Designing an antibody Fv against a YopX domain protein

The target is a YopX protein domain-containing protein from Shouchella clausii.

Target sequence: MTKCKACEDSEYKFRAWYSSGTKELMLYEDYPGQVFKWLSEGQPLEIMQYTGLKDKRGVEIYKADLYREGDNLYKVVRMDEHAMYGLKVIKTNYVLIRGLTFPIWHYIGNAPLQTRGEIVGNIYENSALLNN

Starting Fv: VH: QVQLKQSGAELMKPGASVKISCKATGYSITNHNMEWVKQRPGHGLEWIGEINASKGATNYNEKFKGKATLTADTSSNTAYMQLSSLTSEDSAVYYCARLLIVYPGRRPYFGMDFWGQGTSVTVSS VL: DIQLTQSPASLSASVGETVTITCRASGNIYKYLAWYQQKQGKSPQLLVYNAAKLADGVPSRFSGSGSGTQYSLKINSLQPEDFGNYYCQHDSIDSYTFGGGTKLELK

Co-folded model of the target and the binder:
């Protein structure tokens, strides 16, 4: 079994979008810190942190994921001024929320927004979802 | 049904250039990187470089930069390698090979799953 | 850069024997390793990828194993068609490295 047990259970894990011109790959760590080893080797990476949270189907939520809840599509972003993750509205039928970013723990009714929807892709592998 | 057919053997003089073709059938070369490999007796296999035909992008082993130039023609489904300024060190069998990247979960697996028959290049001394 | 050292460089065996070929990496390669067979006068053919996964159409008498820096290809009950050269190959993010090869000969 080649799975990294420490990576599987850790809140401090990363993935990286590798883009060398001949290959484009979403790379998940085989062991803790591997992304930073690749970075130190000069690899062309865009690094994305695991948020520590999962969607309603148990899928791990990473920075730059695309998240759907109802008629709304969000991008998972880091809210630097607050040192936390948020859901930036990308598409919506509701004019009042257009362009807003909500903290990932934000409540809609009796449940946090991050528990109500699901990951549908990410900005690197599923950029077509950003159109229209 | 996947098949890679390479051009025939070449007998060349020092200082010349040669262009080797690799025609794919059974798949589109825009869907898989094409790898090129050199084999000389006593030197084993050496990776030369790769081409992404859909983007026209190349990546070379540093040893072969300036020696090899990789191109592709998507309309004929054919990849090419040109070797320049030939010397006796370039006498070898050259292979094209399809790169398979399998992504069943979060870990890519790599393999050159189909190979051309090889092209022998002989540079006279 | 990762270097691959294959051993033995050549090996003599009889039909029906079981043989093991090894590939040592200069650093941990996390099972990013493939094995290729090349019969005389022919191109290489993929046998194993991801250290232990058999490529389509490869007989089950072939098996790969290993982790870290040590990897092996095992061939149970050799057949006449198994004689030839064997190469391990490591894939890094930006390049591919082959071992020096192992020649398997009929005793």
């Amino acid at each position: 079994m080649t799975k990294c047990k420490a990576c599987e259970d850790s809140e401090y894990k990363f993935r990286a979008w590798y883009s060398s011109g001949t290959k484009e790959l979403m790379l998940y760590e085989d062991y803790p810190g591997q992304v930073f080893k690749w970075l130190s080797e000069g690899q062309p990476l865009e690094i994305m942190q695991y948020t520590g949270l999962k969607d309603k189907r148990g899928v791990e939520i990473y920075k730059a994921d695309l998240y759907r809840e109802g008629d709304n599509l969000y991008k998972v972003v880091r809210m630097d001024e607050h040192a936390m993750y948020g859901l930036k509205v990308i598409k919506t039928n509701y004019v009042l929320i257009r362009g807003l970013t909500f903290p990932i723990w934000h409540y809609i009714g009796n449940a946090p927004l991050q528990t109500r929807g699901e990951i549908v892709g990410n900005i690197y592998e599923n950029s077509a979802l950003l159109n229209n | 049904q996947v098949q890679l057919k390479q051009s025939g053997a070449e007998l060349m003089k020092p200082g010349a250039s040669v262009k080797i073709s690799c025609k794919a059938t059974g798949y589109s070369i825009t869907n898989h990187n094409m790898e090129w490999v050199k084999q000389r007796p006593g030197h084993g296999l050496e990776w030369i470089g790769e081409i992404n035909a859909s983007k026209g992008a190349t990546n070379y082993n540093e040893k072969f930069k300036g020696k090899a130039t990789l191109t592709a023609d998507t309309s004929s489904n054919t990849a090419y390698m040109q070797l320049s300024s030939l010397t006796s060190e370039d006498s070898a069998v050259y292979y094209c090979a399809r790169l398979l990247i399998v992504y069943p979960g979060r870990r890519p697996y790599f393999g050159m799953d189909f190979w051309g028959q090889g092209t022998s290049v002989t540079v006279s001394s | 850069d990762i270097q691959l050292t294959q051993s033995p460089a050549s090996l003599s065996a009889s039909v029906g024997e079981t043989v093991t070929i090894t590939c040592r990496a200069s650093g941990n390669i996390y099972k990013y390793l493939a094995w290729y067979q090349q019969k005389q006068g022919k191109s290489p053919q993929l046998l194993v990828y991801n250290a232990a996964k058999l490529a389509d159409g490869v007989p089950s008498r072939f098996s790969g194993s290993g982790s870290g820096t040590q990897y092996s290809l095992k061939i149970n009950s050799l057949q006449p068609e198994d004689f030839g050269n064997y190469y391990c190959q490591h894939d890094s993010i930006d390049s591919y490295t082959f071992g020096g090869g192992t020649k398997l000969e009929l005793k």

The site centres on target residues Y18 to Y31. A loop carrying G21, T22 and K23 leads into a strand from E24 to Y28, followed by a loop with acidic E29 and D30. Target Q43, E60 and D65 are among the residues that join from elsewhere in the chain.

Antibody residues are labelled VH or VL and numbered sequentially along each chain, not by an antibody scheme. All structures and binding changes here come from computer predictions, with nothing measured at the bench.

What does VH N59R, in CDR-H2, do to the starting design?

Result: Predicted affinity stays about the same, and the starting design remains the current lead. The asparagine rests against target T22, whereas the longer arginine only grazes target Y18, S20 and T22, with no acidic partner for its charge.

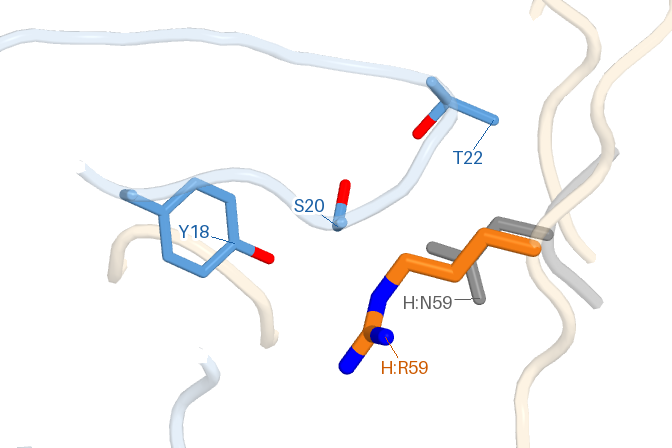
VH N59R is shown with target Y18, S20 and T22, with the old side chain gray, the new one orange and target residues blue. Throughout, dashed lines are the polar contacts of just the one model drawn; a bond that most other predictions lack is treated as absent in the text.

How does VH R106L, in CDR-H3, fare?

Result: This design is a poorer predicted binder and is set aside. The arginine lies against target Y28 and forms a salt bridge with target E60. The leucine cannot be placed reliably, but it has no charge to pair with a glutamate, which is a likely reason for the loss.

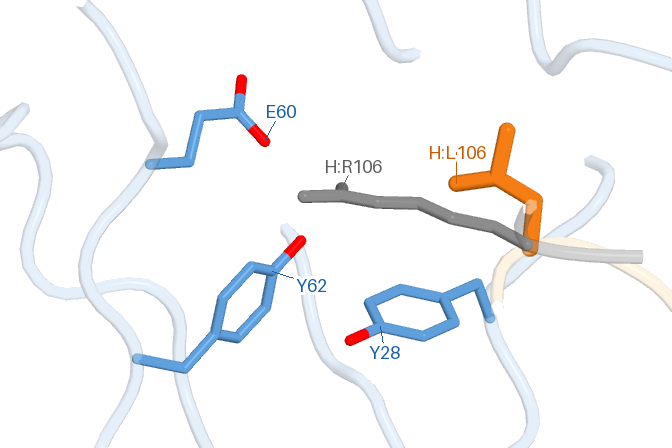
VH R106L is shown with target Y28, E60 and Y62.

What about VL I93M, in CDR-L3?

Result: The mutation is predicted to be tolerated, but is not kept. Both hydrophobic side chains nestle against target Y18, L27 and W38. Methionine also reaches target Q43 and its backbone hydrogen bonds to target K23, while VH P108 loses its packing against target L27. These changes may offset each other.

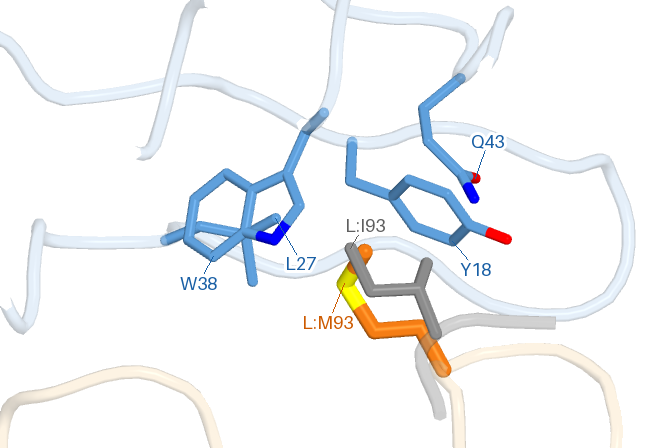
VL I93M is shown with target Y18, L27, W38 and Q43.

What happens with VL Y32R, in CDR-L1?

Result: Predicted affinity rises, and this design becomes the current lead. The tyrosine's hydrogen bond to target D30 gives way to a salt bridge, and a positive charge plausibly suits this acidic loop better than a neutral hydroxyl. CDR-H3 adjusts too: VH R106 gains a hydrogen bond to target Y28 and VH R107 gains one to the backbone of target E29, while VH Y103 loses its bond to the backbone of target M26.

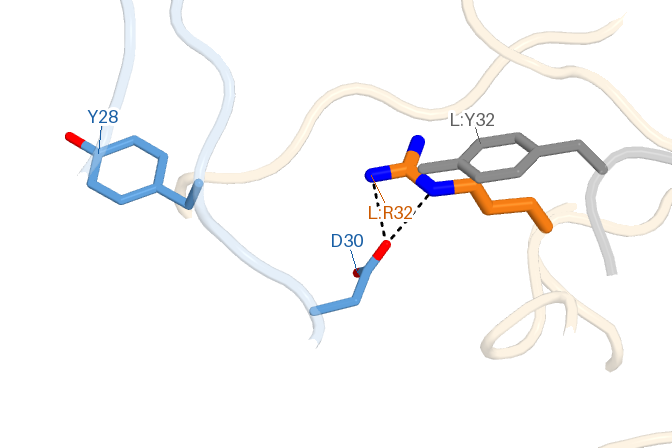
VL Y32R is shown with target Y28 and D30.

How does VH R107Y, in CDR-H3, compare with the current lead?

Result: It is predicted to impair binding and is dropped. Tyrosine keeps the hydrogen bond to the backbone of target E29 and lies across target Y28, E29 and D30, and VH N59 settles against target T22. However, the arginine's salt bridge to target D30 is gone, suggesting that charge is worth more here than extra packing.

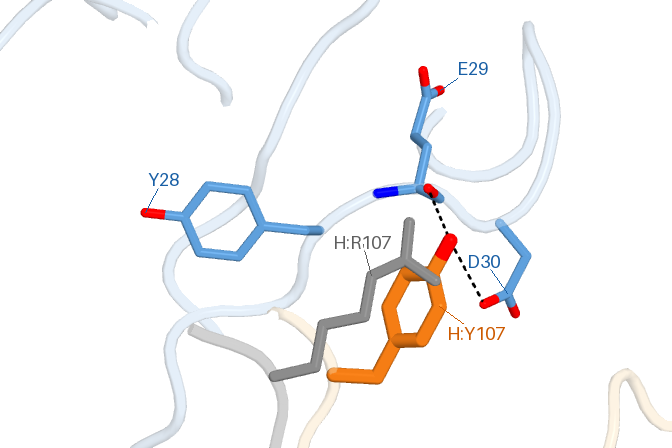
VH R107Y is shown with target Y28, E29 and D30.

What does the neighbouring mutation VH P108A do?

Result: Predicted affinity hardly moves, so the current lead stands. The proline only brushes target M26 and L27, and alanine is just as lightly engaged with target L25, while VH R107 gains packing against target D30. The proline ring appears dispensable.

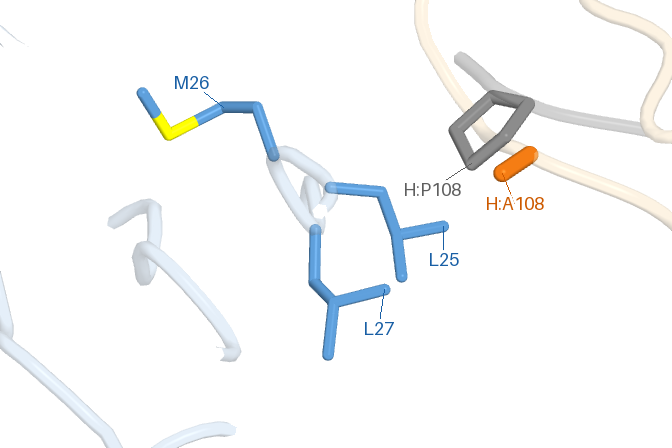
VH P108A is shown with target L25, M26 and L27.

What comes of VH N59G, in CDR-H2?

Result: The design is neither a better nor a poorer predicted binder, and is not carried forward. In the current lead the asparagine makes only glancing contact with target T22, as does glycine, so removing the side chain seems to cost little.

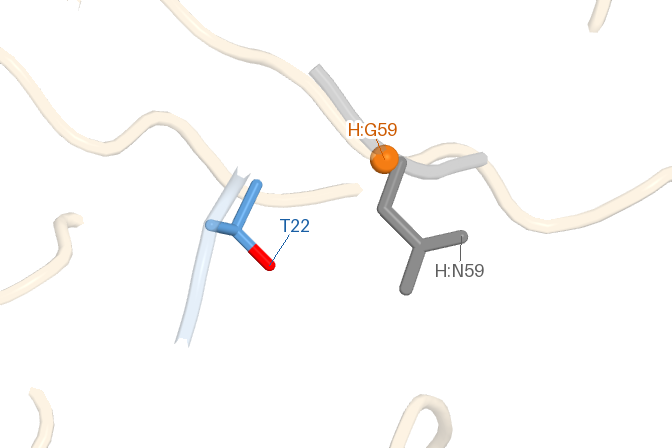
VH N59G is shown with target T22.

How does VH R107P, in CDR-H3, turn out?

Result: Predicted affinity falls sharply, and the arginine stays. The variant's position is too uncertain for its contacts to be read. Proline cannot reproduce the arginine's salt bridge to target D30 or donate a hydrogen bond to the backbone of target E29, and it may also distort the loop. That could explain why it fares worse than tyrosine, which keeps the hydrogen bond.

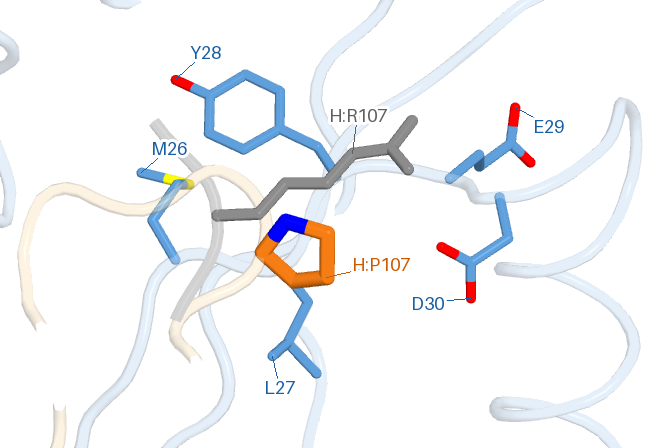
VH R107P is laid onto the earlier design's pose, with target M26, L27, Y28, E29 and D30.

What is the effect of VH N52Q, in CDR-H2?

Result: It is predicted to be tolerated, leaving the current lead unchanged. Asparagine sits against target T22 and hydrogen bonds to its backbone. The longer glutamine keeps only the packing, which suggests that this hydrogen bond is not essential.

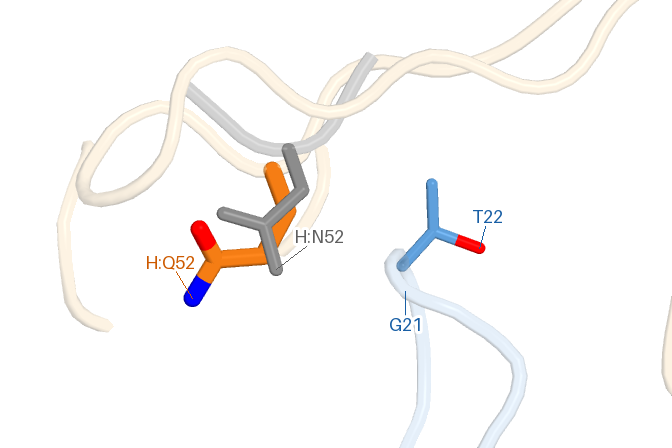
VH N52Q is shown with target G21 and T22.

What about VH Y103F, in CDR-H3?

Result: Predicted affinity decreases, so the tyrosine is retained. It only skims target L25, and phenylalanine has no lasting target contact. VH I101 also loses its packing against target L25, although VH P108 gains packing there and VH R107 does so at target D30. The hydroxyl may help position the loop, but the direct contacts do not explain the loss.

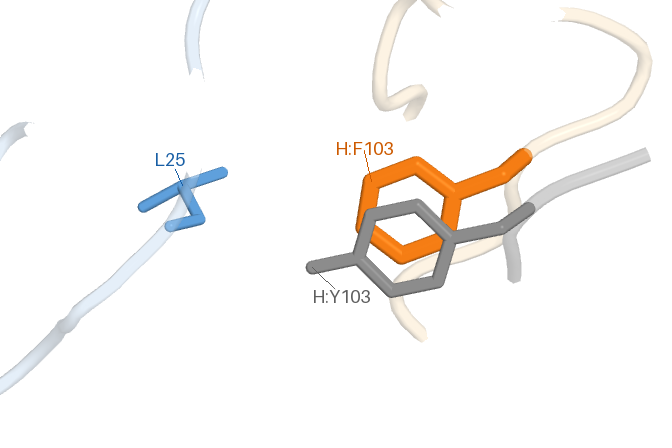
VH Y103F is shown with target L25.

What do VH N59M, in CDR-H2, and VH P104D, in CDR-H3, do together?

Result: The pair is predicted to improve binding, and both mutations enter the current lead. Methionine lightly touches target Y18 and T22, where asparagine grazed only the latter. Neither proline nor aspartate at VH 104 holds a target contact, but VH R106 gains a salt bridge to target D65. An indirect effect on the shape of CDR-H3 is possible, and neither mutation can be credited alone.

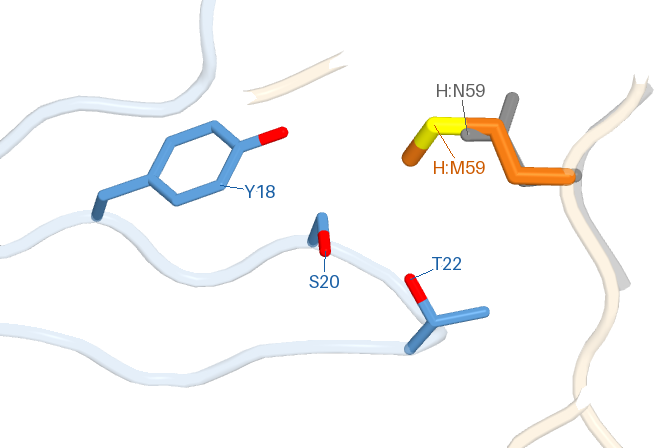
VH N59M is shown with target Y18, S20 and T22.

How do VL Y30F and VL R32P, both in CDR-L1, fare as a pair?

Result: They are predicted to be damaging and are discarded. At VL 30, tyrosine lies against target D30 and Y31, while phenylalanine keeps only the latter. At VL 32, proline gives up the salt bridge to target D30 and finds no replacement. VH R106 loses its bonds to target D65 and the backbone of target E60, and VH R107 loses packing against target Y28.

In return, VH P108 meets target L27 and the VL I93 backbone hydrogen bonds to target K23. The lost charge pairs are a plausible cause of the decline, though the two mutations' effects cannot be separated.

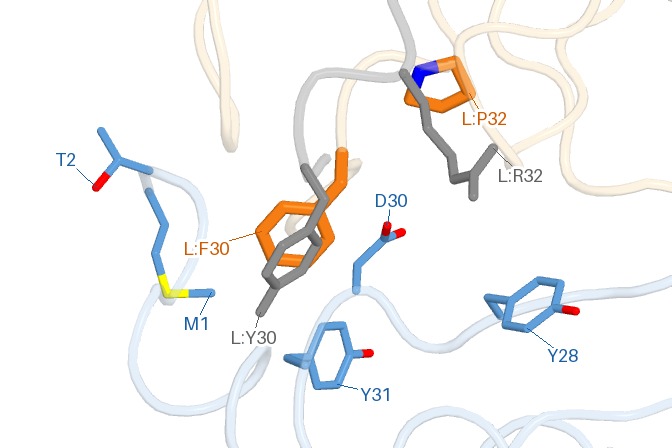
VL Y30F and VL R32P are shown with target residues including Y28, D30 and Y31.

What happens with VL D91H, in CDR-L3?

Result: This design is a better predicted binder and takes over as the current lead. Neither aspartate nor histidine makes a persistent contact with the target, so the contacts offer no explanation. Removing a negative charge might suit an acidic site or alter how the antibody's loops sit, but that is conjecture.

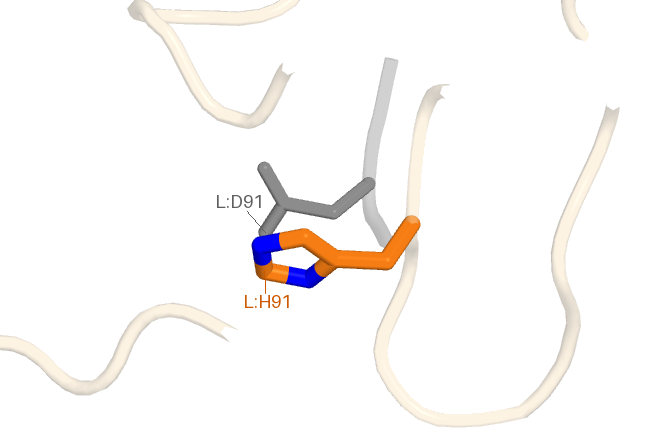
VL D91H is shown, with no target residue close enough to draw.

What does VL D94T do in the same loop?

Result: Predicted affinity is essentially unchanged, and the aspartate stays. It hydrogen bonds to target Q43, whereas threonine merely brushes target Y18 and Q43. That bond appears to contribute little.

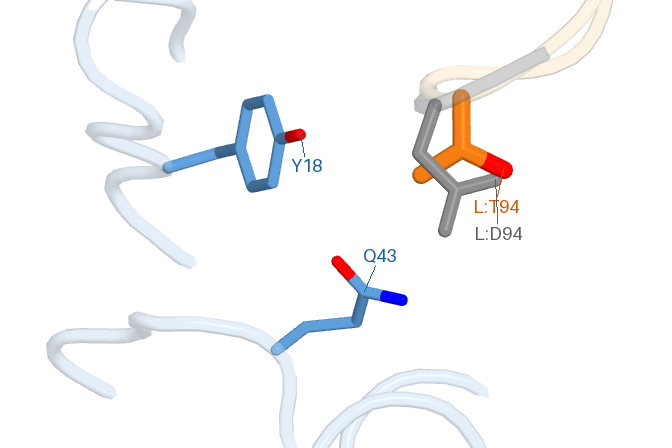
VL D94T is shown with target Y18 and Q43.

How does VH L99Y, in CDR-H3, fare?

Result: It is predicted to impair binding severely and is rejected. Leucine scarcely reaches target K23, while tyrosine presses against it. Meanwhile target K23 loses its packing with VH F110 and its hydrogen bond with VL Y96, and target L25 loses its packing with VH I101. The larger ring probably crowds an already well-fitted region.

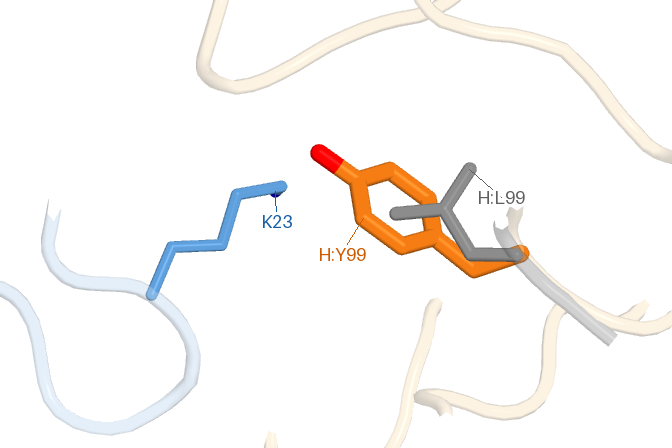
VH L99Y is shown with target K23.

What is the effect of VH K55R, in CDR-H2?

Result: The mutation is predicted to be neutral and is not adopted. Both residues form a salt bridge with target E24. Arginine also rests against target G21 and hydrogen bonds to the backbones of target S20 and G21, additions that bring no evident benefit.

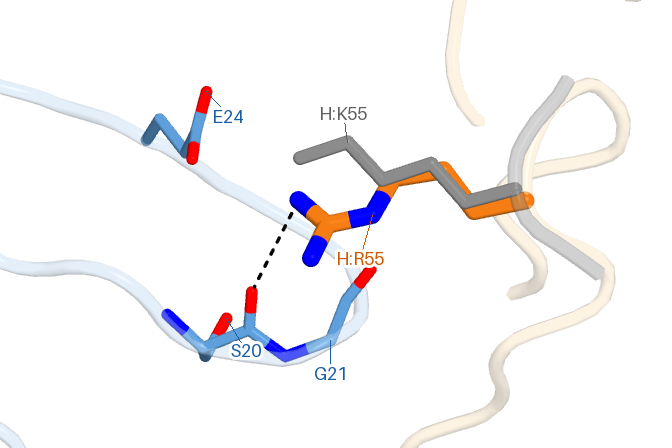
VH K55R is shown with target S20, G21 and E24.

Which design is best overall?

It is the one carrying VH N59M, VH P104D, VL Y32R and VL D91H. It is a far better predicted binder than the start, although its modelled interface is only moderately certain.

Final Fv: VH: QVQLKQSGAELMKPGASVKISCKATGYSITNHNMEWVKQRPGHGLEWIGEINASKGATMYNEKFKGKATLTADTSSNTAYMQLSSLTSEDSAVYYCARLLIVYDGRRPYFGMDFWGQGTSVTVSS VL: DIQLTQSPASLSASVGETVTITCRASGNIYKRLAWYQQKQGKSPQLLVYNAAKLADGVPSRFSGSGSGTQYSLKINSLQPEDFGNYYCQHHSIDSYTFGGGTKLELK

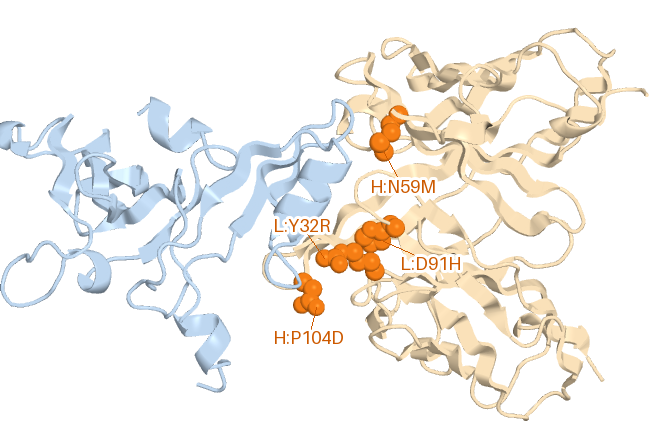
The whole final complex is shown with the target pale blue, the binder pale orange and the side chains that differ from the start as orange spheres.

What does this target want from a binder?

The predictions favor positive side chains facing its acidic residues: arginines at VL 32 and VH 107 for target D30, and lysine or arginine at VH 55 for target E24. They also favor arginine over leucine at VH 106. In the final model, that arginine engages target Y28 and the backbone of target E60, though it has no salt bridge and lies near the like charge of target R15.

Polar side chains hold the loop around target T22, with VH N33, E50 and N52 bonding to that residue, and VH E50 and VL Y96 to target K23. Hydrophobic side chains cover the strands, with VH I101 and F110 on target L25, and isoleucine or methionine at VL 93 on target Y18 and L27. The predictions also favor keeping VH Y103, VL H91 and the VH M59 and D104 pair, despite their scant direct contact.

The changes they disfavor are removing the interface arginines, notably for proline at VH 107, and placing a bulky ring at VH 99 beside target K23. Extra contacts alone do not reliably raise predicted affinity, especially when they displace existing ones.